Redesigning a minibinder for methyltransferase H

A phenylalanine sits on an exposed strand of ribosomal RNA large subunit methyltransferase H from Thermus, with arginines nearby. A 73-residue minibinder lays its own first strand along this one. All structures and binding outcomes here are computed predictions, and none has been measured.

Target sequence: MRLRVVAVGRPRLPYARLGVEEYAGRIGRYAPLEILFVREPGGLLPKAEGYRKVVLDEGGSLFTTAELYRVFRGWEGERVAFLVGGAEGHPQAVRERADLLLALSPLTLQHELALLVLLEQLYRLLTLRAGHPYHRP

Starting binder: GVSSDDVEEFLESFEDKIKEKDPNAFITSIIFEDKKGNVEYIEVYLDTDDEELYEEFSEELKEELKEFLEENQ

Here is the predicted structure of the unmutated complex.
Amino acid sequence: MRLRVVAVGRPRLPYARLGVEEYAGRIGRYAPLEILFVREPGGLLPKAEGYRKVVLDEGGSLFTTAELYRVFRGWEGERVAFLVGGAEGHPQAVRERADLLLALSPLTLQHELALLVLLEQLYRLLTLRAGHPYHRP
Amino acid sequence: GVSSDDVEEFLESFEDKIKEKDPNAFITSIIFEDKKGNVEYIEVYLDTDDEELYEEFSEELKEELKEFLEENQ
């Protein structure tokens, strides 16, 4: 599995910058990862061409960890891109191209925090796949 | 400038070279694009359990990436 995360806007908050670096390093021990920060929403879809597209959207599907893990396992051997919108959310064109609309929470999350939550969840799923202790049911 | 697609191609080629010696090795990157879609800043991480391979290829990666970016600016 090869992972790509495409996000609109570089992290401005210091904790978000540190968090991205921390989780990129952790994820990178389990799978190839590329994180791309584009300046405009129009940059999202071109960077997901040829990838399965998981679009983060607060109106998307909600999963437990176990449910998300089962979906994730179905993607073994694939190229998977996670698309994270900016402060204004995603254009409708991006949502329409999604293979999966994913909600991280029924709550609205600030977009830099949503990115961190996504990365932490990717790390959790990868540790579960590897049989390594991180997730505590 | 250098596009993120060009950098991706470079990194995949470099990763393939490393995998000839450690099939479990791979590269992780964080790329920041400018308004034109060119690479403004990049961080790269090589992951391998082979310490000798890591030391050898980490230096080579830095040098070749630097040359690639300079040649294509």

That phenylalanine is target F37, and binder residues 29 to 33 pair with target L33 to F37. Each design makes one substitution in the incumbent, the best binder so far.

1. Problem: Binder E33, on the first strand, makes backbone hydrogen bonds with target F37 and R39, rests against V38 and forms a salt bridge with K47. Is E33D likely to harm binding? Solution: Yes, it is predicted to be very harmful. No reliable bound arrangement emerges. The charge is unchanged, so the trouble may lie in aspartate's shorter reach or its poor fit to strands.

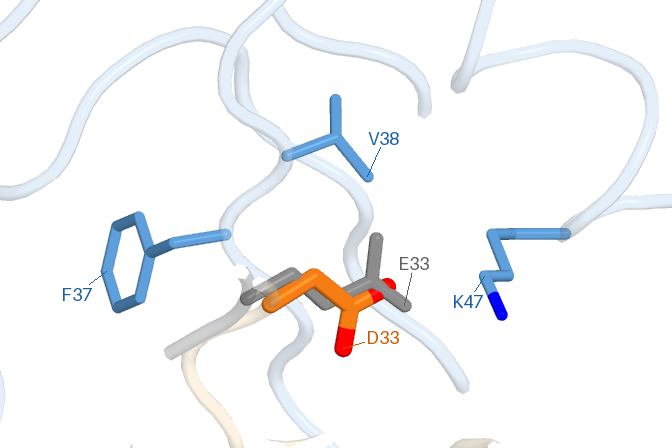
Binder E33D near target F37, V38 and K47, with the old side chain gray, the new one orange and target residues blue. The close-ups each come from a single predicted structure, whose polar contacts are dashed; some don't hold up in repeat predictions, and the text doesn't count them.

2. Problem: Binder D5, in the first helix, has no consistent contact with the target. Would D5L outcompete the incumbent? Solution: Plausibly not; they look evenly matched in the prediction. Leucine only grazes target R4, probably burying too little surface to matter.

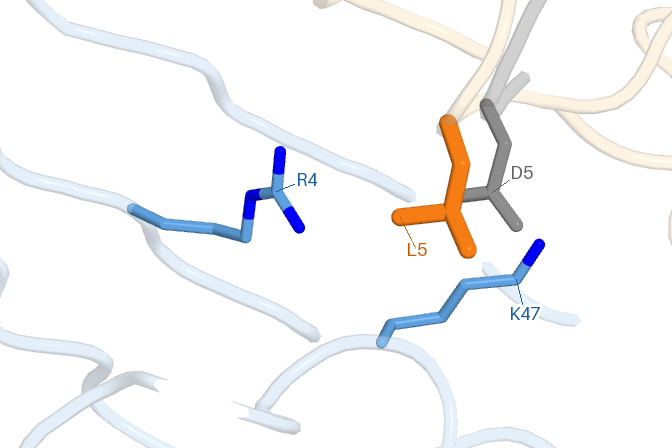
Binder D5L with target R4 and K47.

3. Problem: Binder E15, further along that helix, forms a salt bridge with target R2. Does E15L make a weaker binder? Solution: No, predicted binding is essentially unchanged. Leucine finds no lasting partner, and the binder loses links to target Y51, R79 and V38. Binder E8 picks up a salt bridge with R2, however, which suggests that the helix's acids can cover for one another.

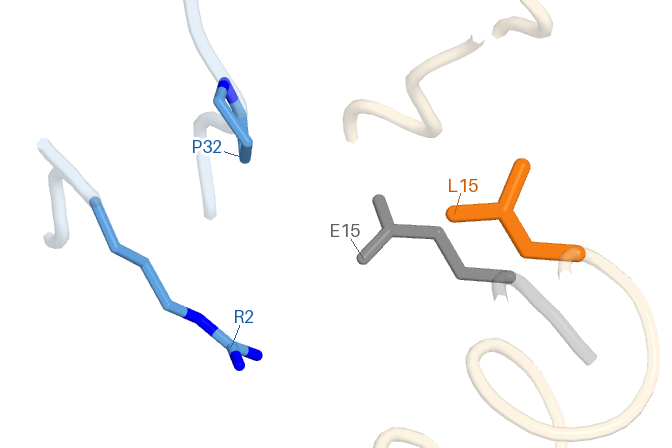
Binder E15L with target R2 and P32.

4. Problem: Binder I31, in the middle of the paired strand, lies against target E34 and L36 and shares backbone hydrogen bonds with I35 and F37. What does I31A do to affinity? Solution: Nothing meaningful; predicted affinity holds steady. Alanine gives up the side-chain contacts but keeps the hydrogen bonds, so the backbone seems to do the main work here.

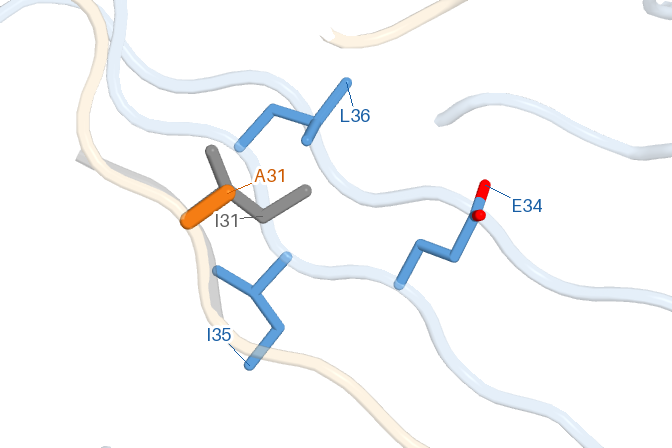
Binder I31A with target E34, I35 and L36.

5. Problem: Binder E33 still touches target F37, V38, R39 and K47. Compared with the incumbent, does E33H have improved binding? Solution: No, predicted binding declines sharply. The binder has no dependable placement, leaving no contacts to explain the result. A short, polar ring may be a poor replacement for glutamate's longer arm.

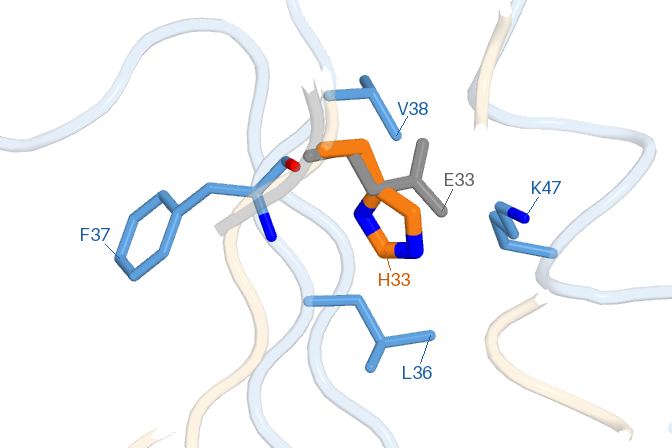
Binder E33H with target L36, F37, V38 and K47.

6. Problem: Binder F32, on the first strand, nestles against target R10 and F37. What would you expect from F32Y? Solution: Expect roughly unchanged binding. Tyrosine meets the same residues. Either ring can lie against an arginine or another aromatic, and the added hydroxyl apparently contributes little.

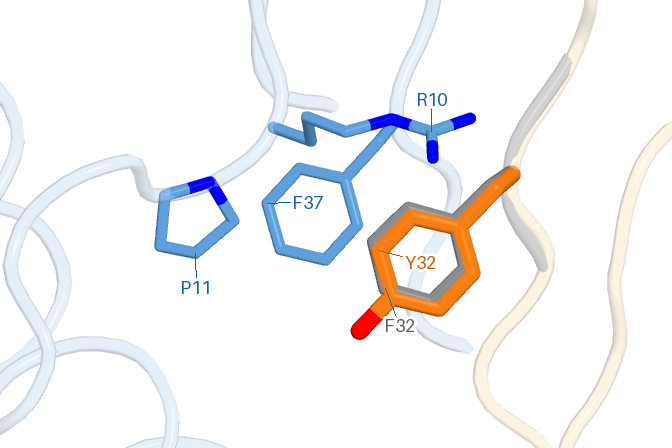
Binder F32Y with target R10, P11 and F37.

7. Problem: Binder K35, in the loop after that strand, leans on target R39. Is K35D likely to be harmful? Solution: No, it is predicted to be neutral. An acid beside an arginine looks attractive, but aspartate only brushes R39 and forms no salt bridge. This position is probably too peripheral for its charge to count for much.

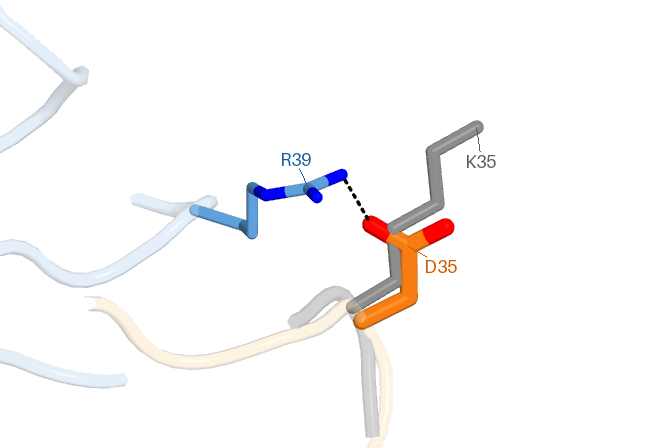
Binder K35D with target R39.

8. Problem: Binder E12, in the first helix, forms a salt bridge with target R79. Would E12D beat the incumbent to the target? Solution: Plausibly not; the modelled contest is about even. Aspartate pairs with target R2 instead, while binder F26 loses touch with target Y30. Trading one arginine partner for another seems to cost little.

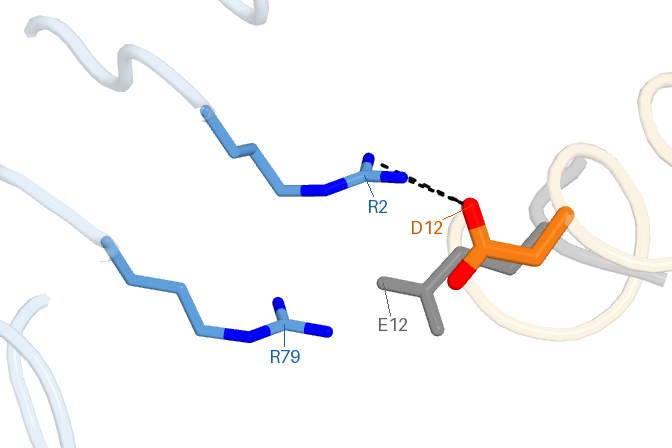
Binder E12D with target R2 and R79.

9. Problem: Binder F32 still holds its ring against target R10 and F37. Does F32S weaken the binder? Solution: No, computed binding stays about the same. Serine hardly reaches either residue. Binder E33 also loses its contacts with target V38 and R39, and binder E40 its salt bridge with R10. Binder Y41 now lies against R10, which may compensate.

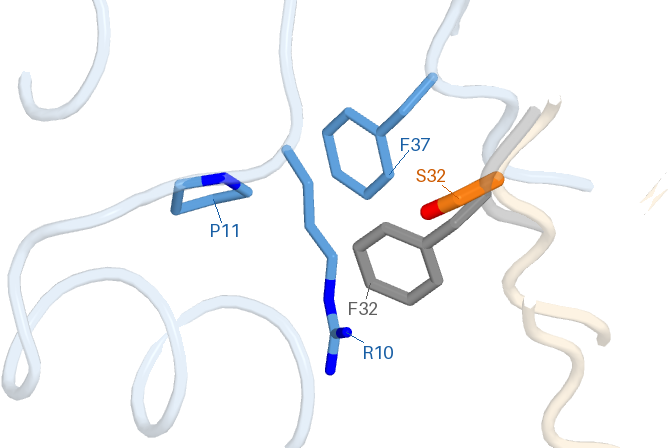
Binder F32S with target R10, P11 and F37.

10. Problem: Binder S29 pairs through its backbone with target L33 and I35. What does S29V do to affinity? Solution: It lowers the predicted affinity, and the complex no longer takes a trustworthy shape. Valine usually suits strands, so one possibility is that its branched side chain lacks room where serine fits.

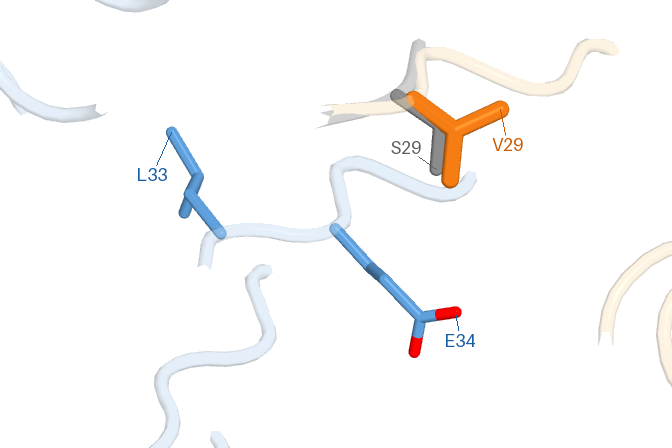
Binder S29V with target L33 and E34.

11. Problem: Binder E33 retains its salt bridge with target K47 and its contacts with F37, V38 and R39. Does E33Y improve on the incumbent's binding? Solution: No, predicted binding is on a par. Tyrosine keeps the backbone bond with F37 and lies against target L36 and K47, while the binder loses contacts from E8 to target Y51 and from I31 to target E34. The salt bridge is therefore replaceable, perhaps because a large ring can cover the leucine and the lysine's hydrocarbon stem.

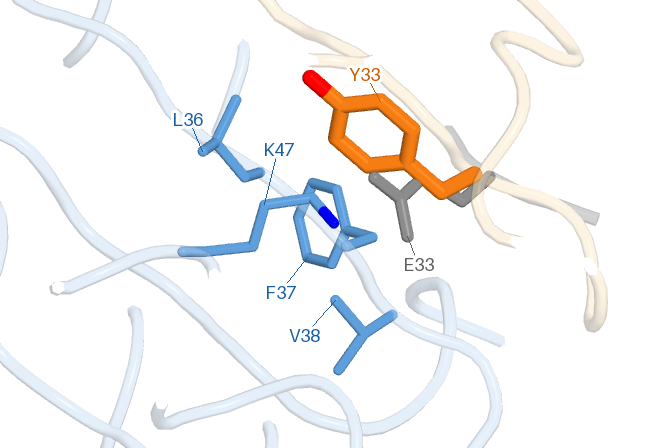
Binder E33Y with target L36, F37, V38 and K47.

12. Problem: Binder D47, on the second strand, sits against G28 and R29 in a target helix. What would you expect from D47Q? Solution: Expect stronger binding, probably. Glutamine keeps only the G28 contact, so the contacts do not explain the gain. A neutral side chain may be easier to strip of water beside glycine, or may suit the binder's strand better. D47Q is carried forward in the new incumbent.

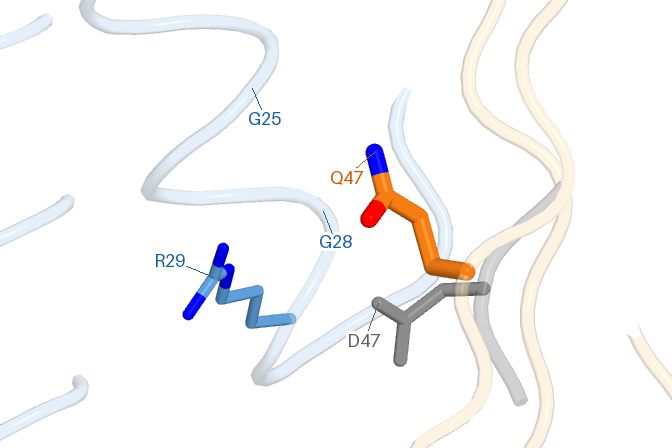
Binder D47Q with target G25, G28 and R29.

13. Problem: Binder I31 touches target E34 and L36 while its backbone pairs with I35 and F37. Is I31Y likely to harm binding? Solution: Yes, the predicted harm is large. Tyrosine keeps the pairing and the L36 contact but loses E34, and binder E8 and E12 let go of target Y51 and R79, respectively. Since alanine is tolerated, bulk is the likely problem: the ring may crowd the binder's neighbouring helix.

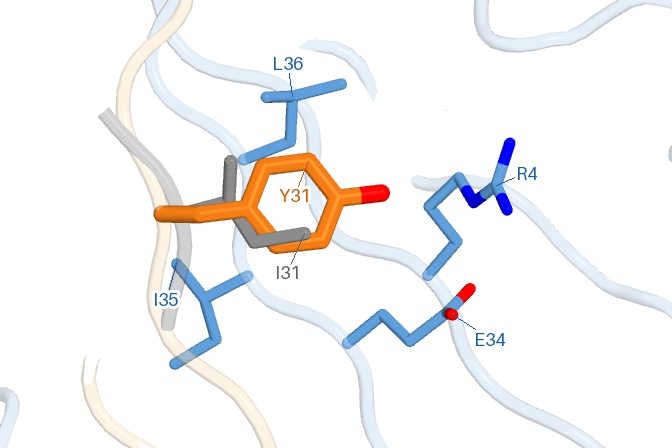
Binder I31Y with target R4, E34, I35 and L36.

14. Problem: Binder T28, early in the first strand, tucks against target A24 and L33. Would T28D outcompete the incumbent? Solution: No, it is predicted to lose by a wide margin. Aspartate hydrogen-bonds to the L33 backbone but gives up the packing. Binder E8 and E12 both lose target R79, and binder F26 loses target Y30. A charge is probably costly against this nonpolar patch.

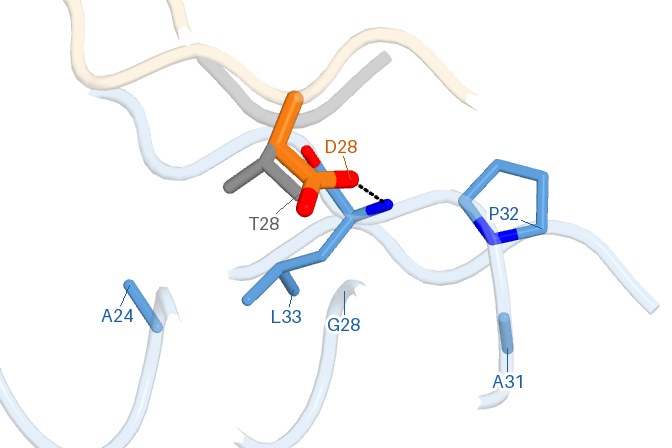
Binder T28D with target A24, G28, A31, P32 and L33.

15. Problem: In this incumbent, binder E33 has a backbone bond with target F37 and a salt bridge with K47. Does E33R make a weaker binder? Solution: Yes, much weaker in the prediction, with no convincing docked structure. Losing the acid cannot be the whole reason, given the tyrosine result. Repulsion between arginine and target K47 is a plausible addition.

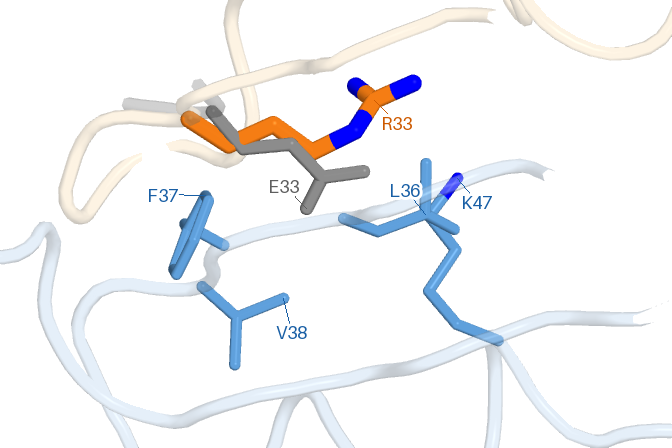
Binder E33R with target L36, F37, V38 and K47.

16. Problem: Binder E8, in the first helix, forms salt bridges with target R4 and R79 and a hydrogen bond with Y51, and sits near the like-charged E34. What does E8Y do to affinity? Solution: It raises the predicted affinity greatly. Tyrosine lies against target R4 and E34. Binder S4 and E33 gain contact with target L36, although binder I31 loses target E34 and binder E12 now sits near that acid. The ring likely helps by covering the long side chains of R4 and E34 while removing a repulsion at this position. E8Y is carried forward.

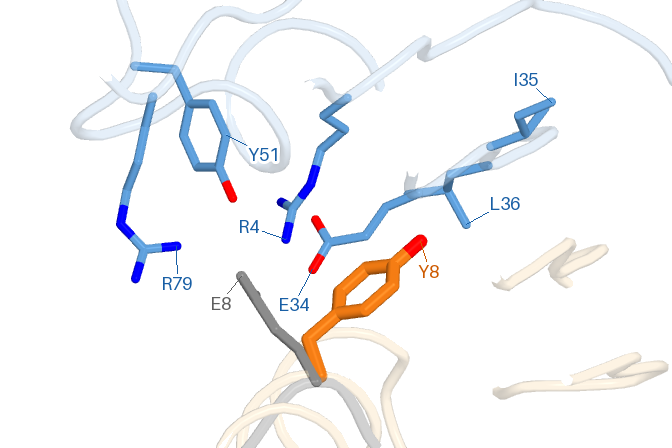
Binder E8Y with target R4, E34, I35, L36, Y51 and R79.

The best design combines D47Q and E8Y. It is predicted to bind far better than the starting binder, with a confidently modelled interface.

Final binder: GVSSDDVYEFLESFEDKIKEKDPNAFITSIIFEDKKGNVEYIEVYLQTDDEELYEEFSEELKEELKEFLEENQ

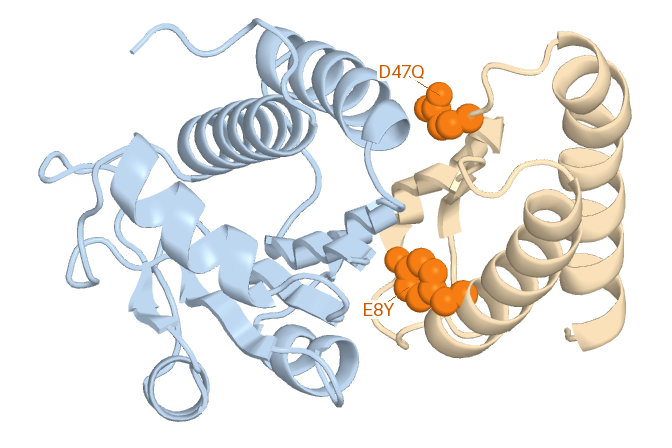
The final complex, with the target pale blue, the binder pale orange and the substituted side chains Y8 and Q47 as orange spheres.

The predictions favor a binder whose positions 29, 31 and 33 maintain backbone pairing with target L33, I35 and F37. Along that strand they prefer threonine to aspartate at 28, serine to valine at 29, and isoleucine or alanine to a bulky tyrosine at 31. Position 33 accepts glutamate or tyrosine beside target K47, while aspartate, histidine and arginine are best avoided. Binder F26 and I30 also supply nonpolar contacts, though neither is varied here.

Beyond the strand, the predictions favor tyrosine at binder position 8, over target R4 and E34, and neutral glutamine at binder position 47, against target G28. Binder positions 5, 12, 15, 32 and 35 tolerate the substitutions tried. Despite this target's many arginines, both predicted gains come from replacing an acid with an uncharged side chain, so an opposite charge nearby is not by itself a reason to choose a residue.